Engineer: The target is an N-acetyltransferase from Chloroflexota, with this sequence: MTEEITLCLASADDATAIATLNLLFNEVDESADAIADRMSDPACVETVILAKTADKAIGFALVRVVPSVLYSTPHAELTELYVMDEYRQRGIASDLIAFAEQVAVQKGAGSILVQTGDDNLPALALYKKRGYEEYDLTLRKKLF

The starting nanobody, numbered sequentially along its chain, is: EVQLVESGGGLVQAGGSLRLSCVASGIRLGNSLMAWYRQPPGNERDWVATILDDEPNYADSVKGRFTVSRDNAKNTLYLQMNSLEPEDTATYYCWDVANRIWGQGTLVTVSS

Modelled complex:
Amino acid sequence: MTEEITLCLASADDATAIATLNLLFNEVDESADAIADRMSDPACVETVILAKTADKAIGFALVRVVPSVLYSTPHAELTELYVMDEYRQRGIASDLIAFAEQVAVQKGAGSILVQTGDDNLPALALYKKRGYEEYDLTLRKKLF
Amino acid sequence: EVQLVESGGGLVQAGGSLRLSCVASGIRLGNSLMAWYRQPPGNERDWVATILDDEPNYADSVKGRFTVSRDNAKNTLYLQMNSLEPEDTATYYCWDVANRIWGQGTLVTVSS
Repeated sequence: MTEEITLCLASADDATAIATLNLLFNEVDESADAIADRMSDPACVETVILAKTADKAIGFALVRVVPSVLYSTPHAELTELYVMDEYRQRGIASDLIAFAEQVAVQKGAGSILVQTGDDNLPALALYKKRGYEEYDLTLRKKLF
Repeated sequence: EVQLVESGGGLVQAGGSLRLSCVASGIRLGNSLMAWYRQPPGNERDWVATILDDEPNYADSVKGRFTVSRDNAKNTLYLQMNSLEPEDTATYYCWDVANRIWGQGTLVTVSS
């Protein structure tokens, strides 16, 4: 049985599906209403891409594109990438990345960043296969 | 039964023009994210052009020479290729990114 999987740009109407995926992936219990409000905010700089069956969303990618004061092109980052376990190994994650890259290009970006742990070998292999390479060091400081 | 079928490839002299067509069946193209890629002999597929909600974007190597468009009445994506160079020699593929379907490709050979 082959289940058809399609990709689409999400809207605030998809907030329940996004909240469900966020809980599964990040273990973060944000309400659908809060997510819908953030997506509807004119200041929102993130685009959500969903991977869906006919019945449900089974994965997402989020891409952030923000303007730069100093450069003519914006900064782009793939901020989330998730596919439910039972749907992996079907090229869905690679296609979500491709969609996110085209969204970034459409918004004027010339490059896109992603962050992942150095021990996440499957993600590293996926990104390297798609042409991502080591670029800079990321440092984190807790502020509160 | 969903298919994308490219056509319009062939042999053309440098400086010439070709128009590629990608006809969809079993689905409607609508405003979905569609792309053209090309695979030069012995190389990987390279991005050429994308269209989303009638907003096109192009790789630097083809800007000003290639134009992507779609005609939803004919359920067809087009790539107009002008001022062709030998480096444009490749198999050209259309890709419906949203529906995750590739065409079979059409070969373009640009002779010097």

Analyst: All structures and effects on binding here are computed predictions, not measurements.

Engineer: What happens in the binder's CDR3 with threonine in place of Val97, lysine in place of Ala98 and aspartate in place of Arg100?

Analyst: Predicted affinity falls sharply. Originally, Val97 rests on target Phe99, and binder Ala98 forms a backbone hydrogen bond with target Leu7. Arg100 lies against target Leu7 and Ile92, hydrogen-bonds to the backbone of Arg90 and forms a salt bridge with Asp95. The new design has no reliable pose, so repulsion between the aspartate and Asp95 is only a plausible contributor.

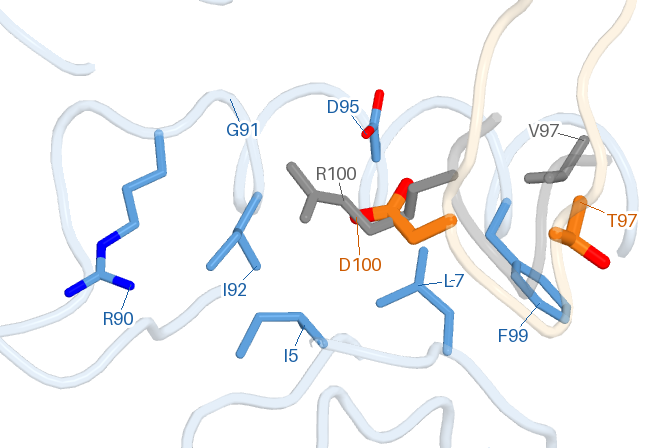
The swaps at 97 and 100 near target Asp95 and Phe99, with old side chains gray, new ones orange and target residues blue. Throughout, dashed lines are the polar contacts of just the one model drawn; some don't hold up in repeat predictions, and the text doesn't count them.

Engineer: What about arginine in place of Leu33, tyrosine in place of Glu55 and lysine in place of Arg100?

Analyst: That is a large predicted loss against the starting design. Leu33 in CDR1 sits against target Phe99 and Gln102, while Glu55 in CDR2 only grazes target Gln106. The new contacts are uncertain. Lysine keeps the charge at 100 but lacks arginine's broad hydrogen-bonding head, and a charge at 33 may suit Phe99 poorly.

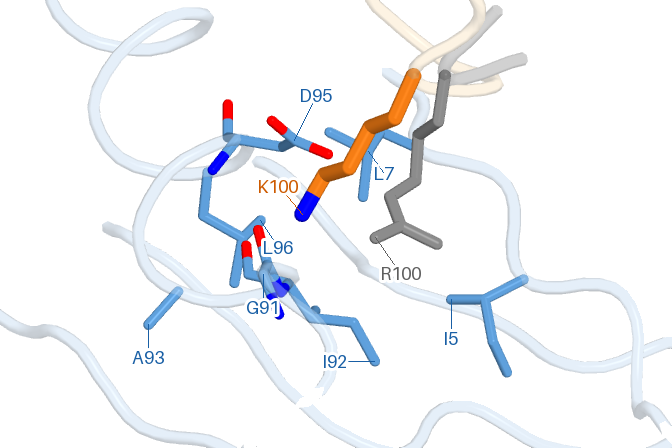
Lysine in place of Arg100, overlaid on the earlier pose near target Leu7, Ile92 and Asp95.

Engineer: And tyrosine in place of Thr50, with leucine in place of the binder's Ala98?

Analyst: The pair is predicted to be strongly deleterious. Thr50 in CDR2 nestles against target Gln102 and hydrogen-bonds to it, and Ala98 lies backbone to backbone with target Leu7. Larger side chains might crowd either spot, though there is no dependable structure to confirm it.

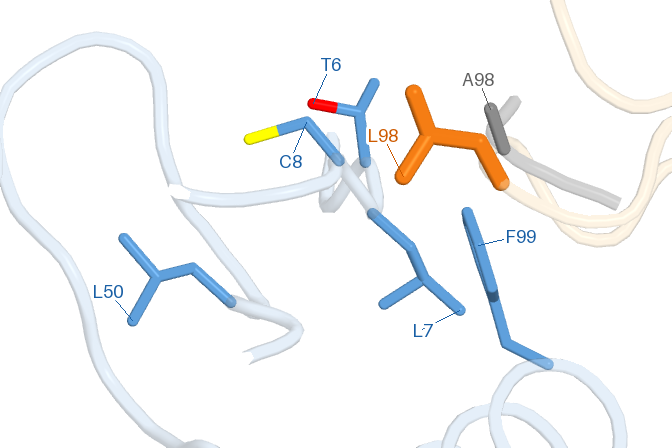
Leucine in place of binder Ala98, overlaid on the earlier pose near target Thr6, Leu7 and Cys8.

Engineer: How does glycine in place of Leu52 fare with leucine in place of Arg100?

Analyst: Predicted affinity falls steeply. Glycine removes the CDR2 side chain that leans on target Gln106, and leucine cannot form the salt bridge with target Asp95. Either could matter, and how this design sits is unclear.

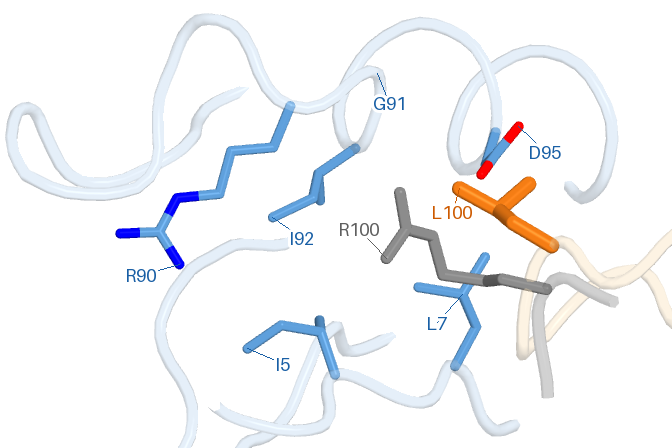
Leucine in place of Arg100, overlaid on the earlier pose near target Leu7, Ile92 and Asp95.

Engineer: What does glutamate in place of Asp53 do?

Analyst: It is predicted to be neutral. Asp53 in CDR2 has no lasting contact with the target, and the longer glutamate only brushes target Leu9, probably too lightly to matter. The starting design remains the running best.

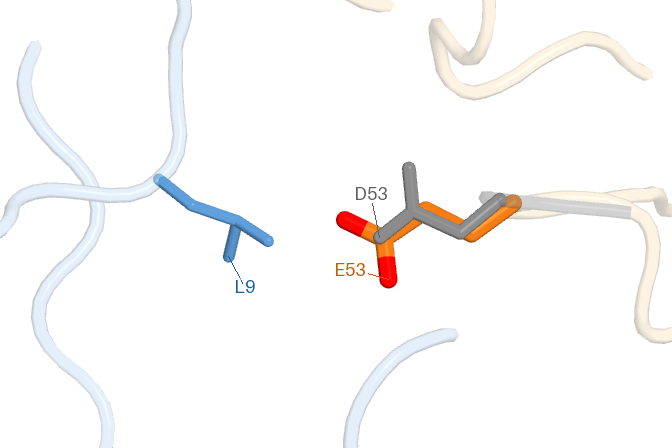
Glutamate in place of Asp53, beside target Leu9.

Engineer: What about lysine in place of Thr50 and glycine in place of Asn99?

Analyst: Together they are predicted to be very damaging. Asn99 in CDR3 merely skims target Ile5 and Thr6, whereas Thr50 hydrogen-bonds to target Gln102. The new arrangement is unresolved, but a long, charged lysine may not fit there, and glycine may loosen CDR3.

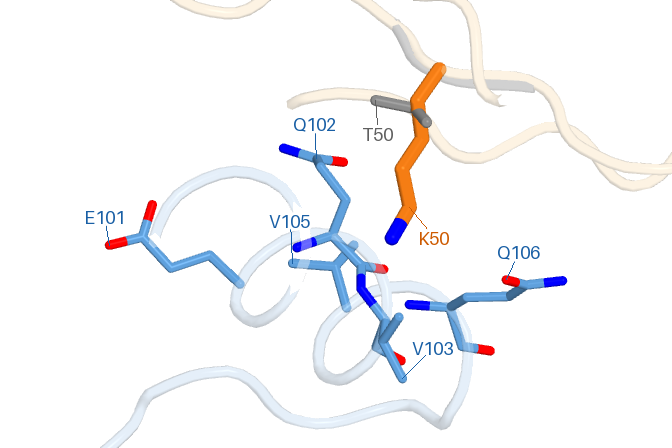
Lysine in place of Thr50, overlaid on the earlier pose near target Gln102, Val105 and Gln106.

Engineer: And serine in place of Arg100, alone?

Analyst: Predicted affinity falls, though less drastically than in the earlier losses. No pose is convincing, but serine is short and uncharged, so it presumably gives up both the packing against target Leu7 and Ile92 and the salt bridge with Asp95. This single swap indicates that the arginine itself matters.

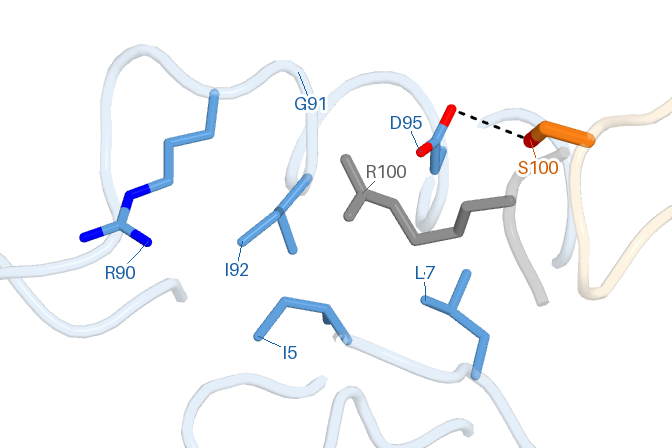
Serine in place of Arg100, with target Leu7, Arg90, Ile92 and Asp95.

Engineer: How about isoleucine in place of both Leu33 and Thr50, with aspartate in place of Glu55?

Analyst: The predicted loss is large. Isoleucine at 50 has no hydroxyl to offer target Gln102, and at 33 it changes the shape presented to target Phe99. Glu55 is peripheral, but without a trustworthy pose the swaps cannot be disentangled.

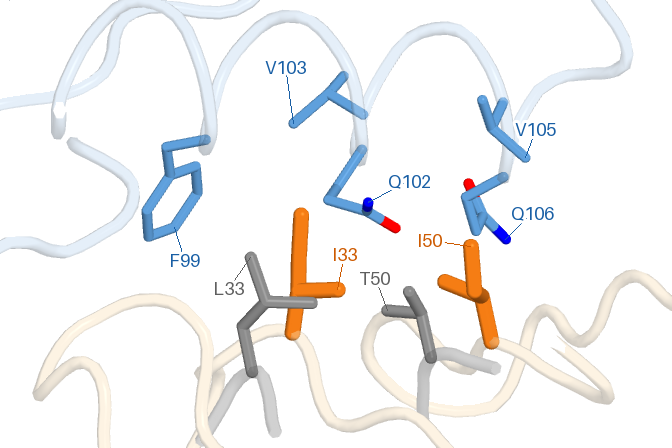
Isoleucine in place of Leu33 and Thr50, near target Phe99, Gln102 and Gln106.

Engineer: What does glycine in place of Leu33 do by itself?

Analyst: It is predicted to be highly deleterious. The side chain that meets target Phe99 and Gln102 is gone, and the binder cannot be placed with confidence. This design may need some nonpolar side chain there, or glycine may make CDR1 too flexible.

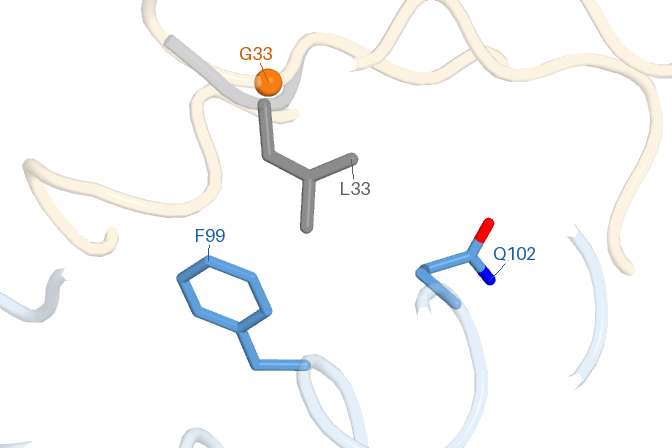
Glycine in place of Leu33, beside target Phe99 and Gln102.

Engineer: And lysine in place of Leu33, phenylalanine in place of Asn57 and methionine in place of the binder's Ala98?

Analyst: Predicted affinity falls a long way. The swaps alter the contact with target Phe99, the CDR2 residue resting on target Val105 and the residue paired with target Leu7. Charge beside the aromatic ring or added bulk could be responsible, but the new contacts are unknown.

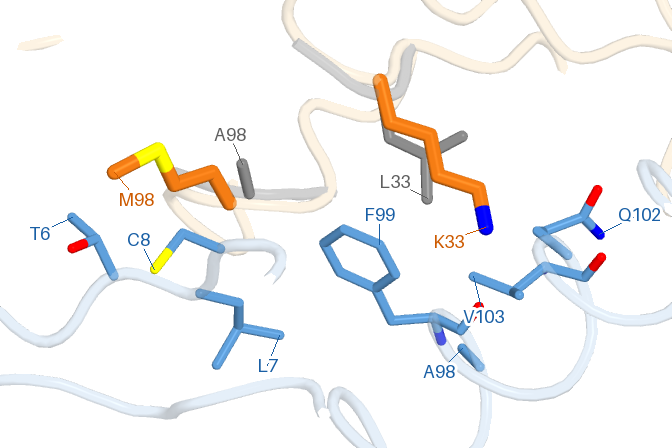
Lysine at 33 and methionine at 98, overlaid on the earlier pose near target Leu7, Phe99 and Gln102.

Engineer: What about serine in place of Val97 with aspartate in place of Arg100?

Analyst: This brings a heavy predicted loss, leaving the starting design as the running best. No clear pose emerges. Serine probably offers target Phe99 less nonpolar surface than valine does, and aspartate would put a negative charge near target Asp95.

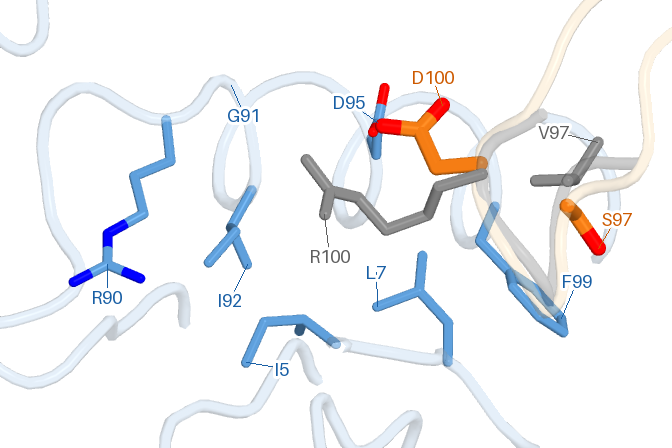
Serine at 97 and aspartate at 100, overlaid on the earlier pose near target Asp95 and Phe99.

Engineer: How about valine in place of Ser32, glutamine in place of Met34 and phenylalanine in place of Val97?

Analyst: Predicted affinity rises sharply, and all three swaps enter the running best. Where Val97 meets only target Phe99, Phe97 spreads across Ala98, Phe99 and Gln102 on the target helix, while binder Trp95 loses its contact with target Ala98. CDR1 positions 32 and 34 make no consistent contact before or after. The ring's wider coverage is the likeliest explanation, although no design isolates it.

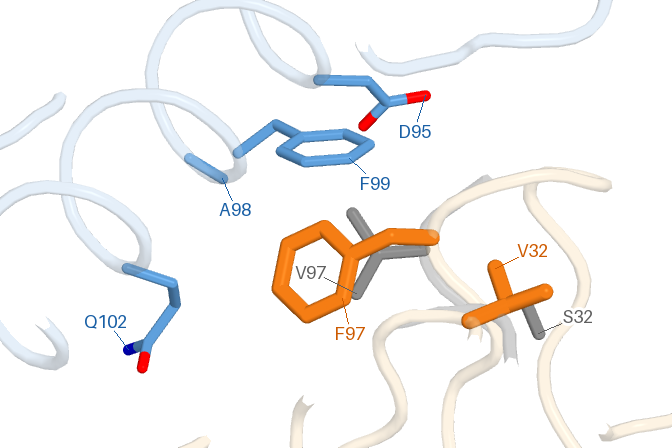
Phenylalanine in place of Val97 and valine in place of Ser32, with target Ala98, Phe99 and Gln102.

Engineer: On that design, what do alanine in place of Leu33 and isoleucine in place of Leu52 do?

Analyst: They are predicted to be advantageous, and both carry forward. Ala33 still touches target Phe99, Leu33's only partner by this stage. Ile52 keeps the contact with target Gln106, adds a backbone hydrogen bond to it and also reaches Gln102. Binder Arg100 now presses against target Asp95 as well. Unlike glycine, alanine may preserve enough contact and loop stiffness, but its neighbours have changed too, and neither swap can take sole credit.

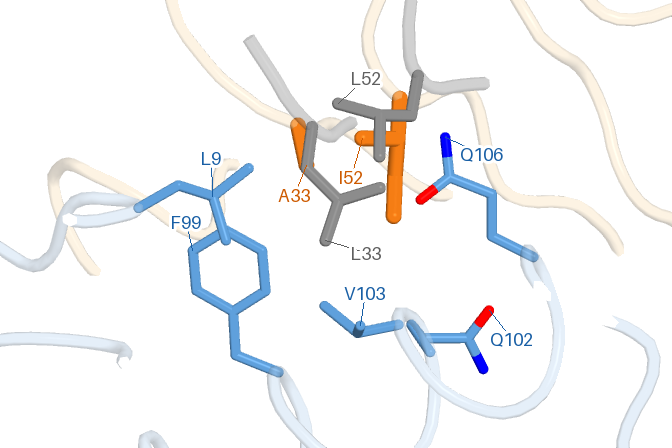
Isoleucine in place of Leu52 and alanine in place of Leu33, near target Phe99, Gln102 and Gln106.

Engineer: And glycine in place of Asp54, alanine in place of Phe97 and asparagine in place of Arg100?

Analyst: That design is predicted to be severely damaging, so the running best stands. Asp54 in CDR2 has no stable target contact. Alanine, however, removes the ring from the target helix, and asparagine cannot keep the salt bridge with target Asp95. These are likely causes, though the new pose is uncertain.

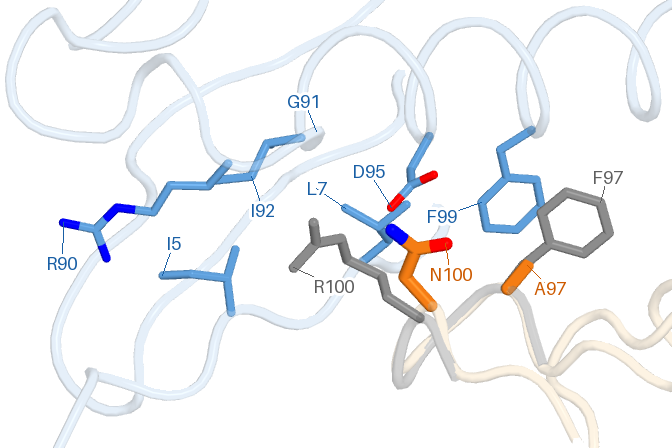
Alanine at 97 and asparagine at 100, overlaid on the earlier pose near target Leu7, Asp95 and Phe99.

Engineer: What does phenylalanine in place of Ile52 do?

Analyst: It gives a predicted gain and becomes the running best. Ile52 meets target Gln102 and Gln106, and the ring keeps both while extending to Leu9, Phe99 and Val103. Binder Val32 now settles against target Leu9 and Phe99, as Ala33 loses touch with Phe99. Covering this hydrophobic patch appears to outweigh losing the backbone hydrogen bond to Gln106.

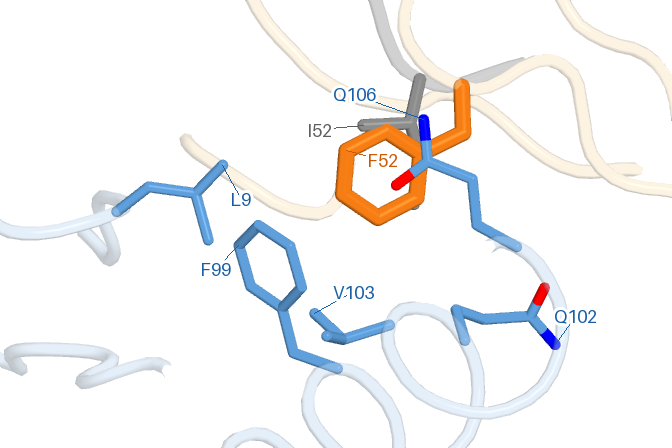
Phenylalanine in place of Ile52, with target Leu9, Phe99, Gln102, Val103 and Gln106.

Engineer: Which design is best overall?

Analyst: That one, with a large predicted gain over the start. It carries Val32, Ala33, Gln34, Phe52 and Phe97: EVQLVESGGGLVQAGGSLRLSCVASGIRLGNVAQAWYRQPPGNERDWVATIFDDEPNYADSVKGRFTVSRDNAKNTLYLQMNSLEPEDTATYYCWDFANRIWGQGTLVTVSS

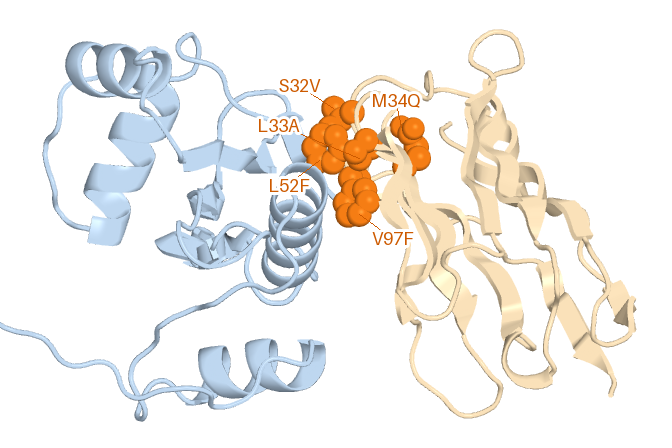
The whole final complex, with the target pale blue, the binder pale orange and side chains that differ from the start as orange spheres.

Engineer: So what does this target want from a binder?

Analyst: The predictions favor broad nonpolar coverage of the target helix around Phe99 and Gln102, extending to Leu9. Aromatic rings at binder positions 52 and 97 supply it, supported by Val32. They also favor arginine at 100, which combines packing against target Leu7 and Ile92, hydrogen bonds to the backbones of Ile5 and Arg90, and a salt bridge with Asp95. The best design keeps small, polar Thr50 bonded to target Gln102, and binder Ala98 paired with the Leu7 backbone. Framework Trp47 and CDR2 Asn57 rest on target Gln102 and Val105, respectively.

The clearest things to avoid are replacing Arg100 and putting glycine at 33. Larger residues at 50 or 98, a positive charge at 33 and small or polar residues at 97 also accompany predicted losses, though only in combination with other swaps.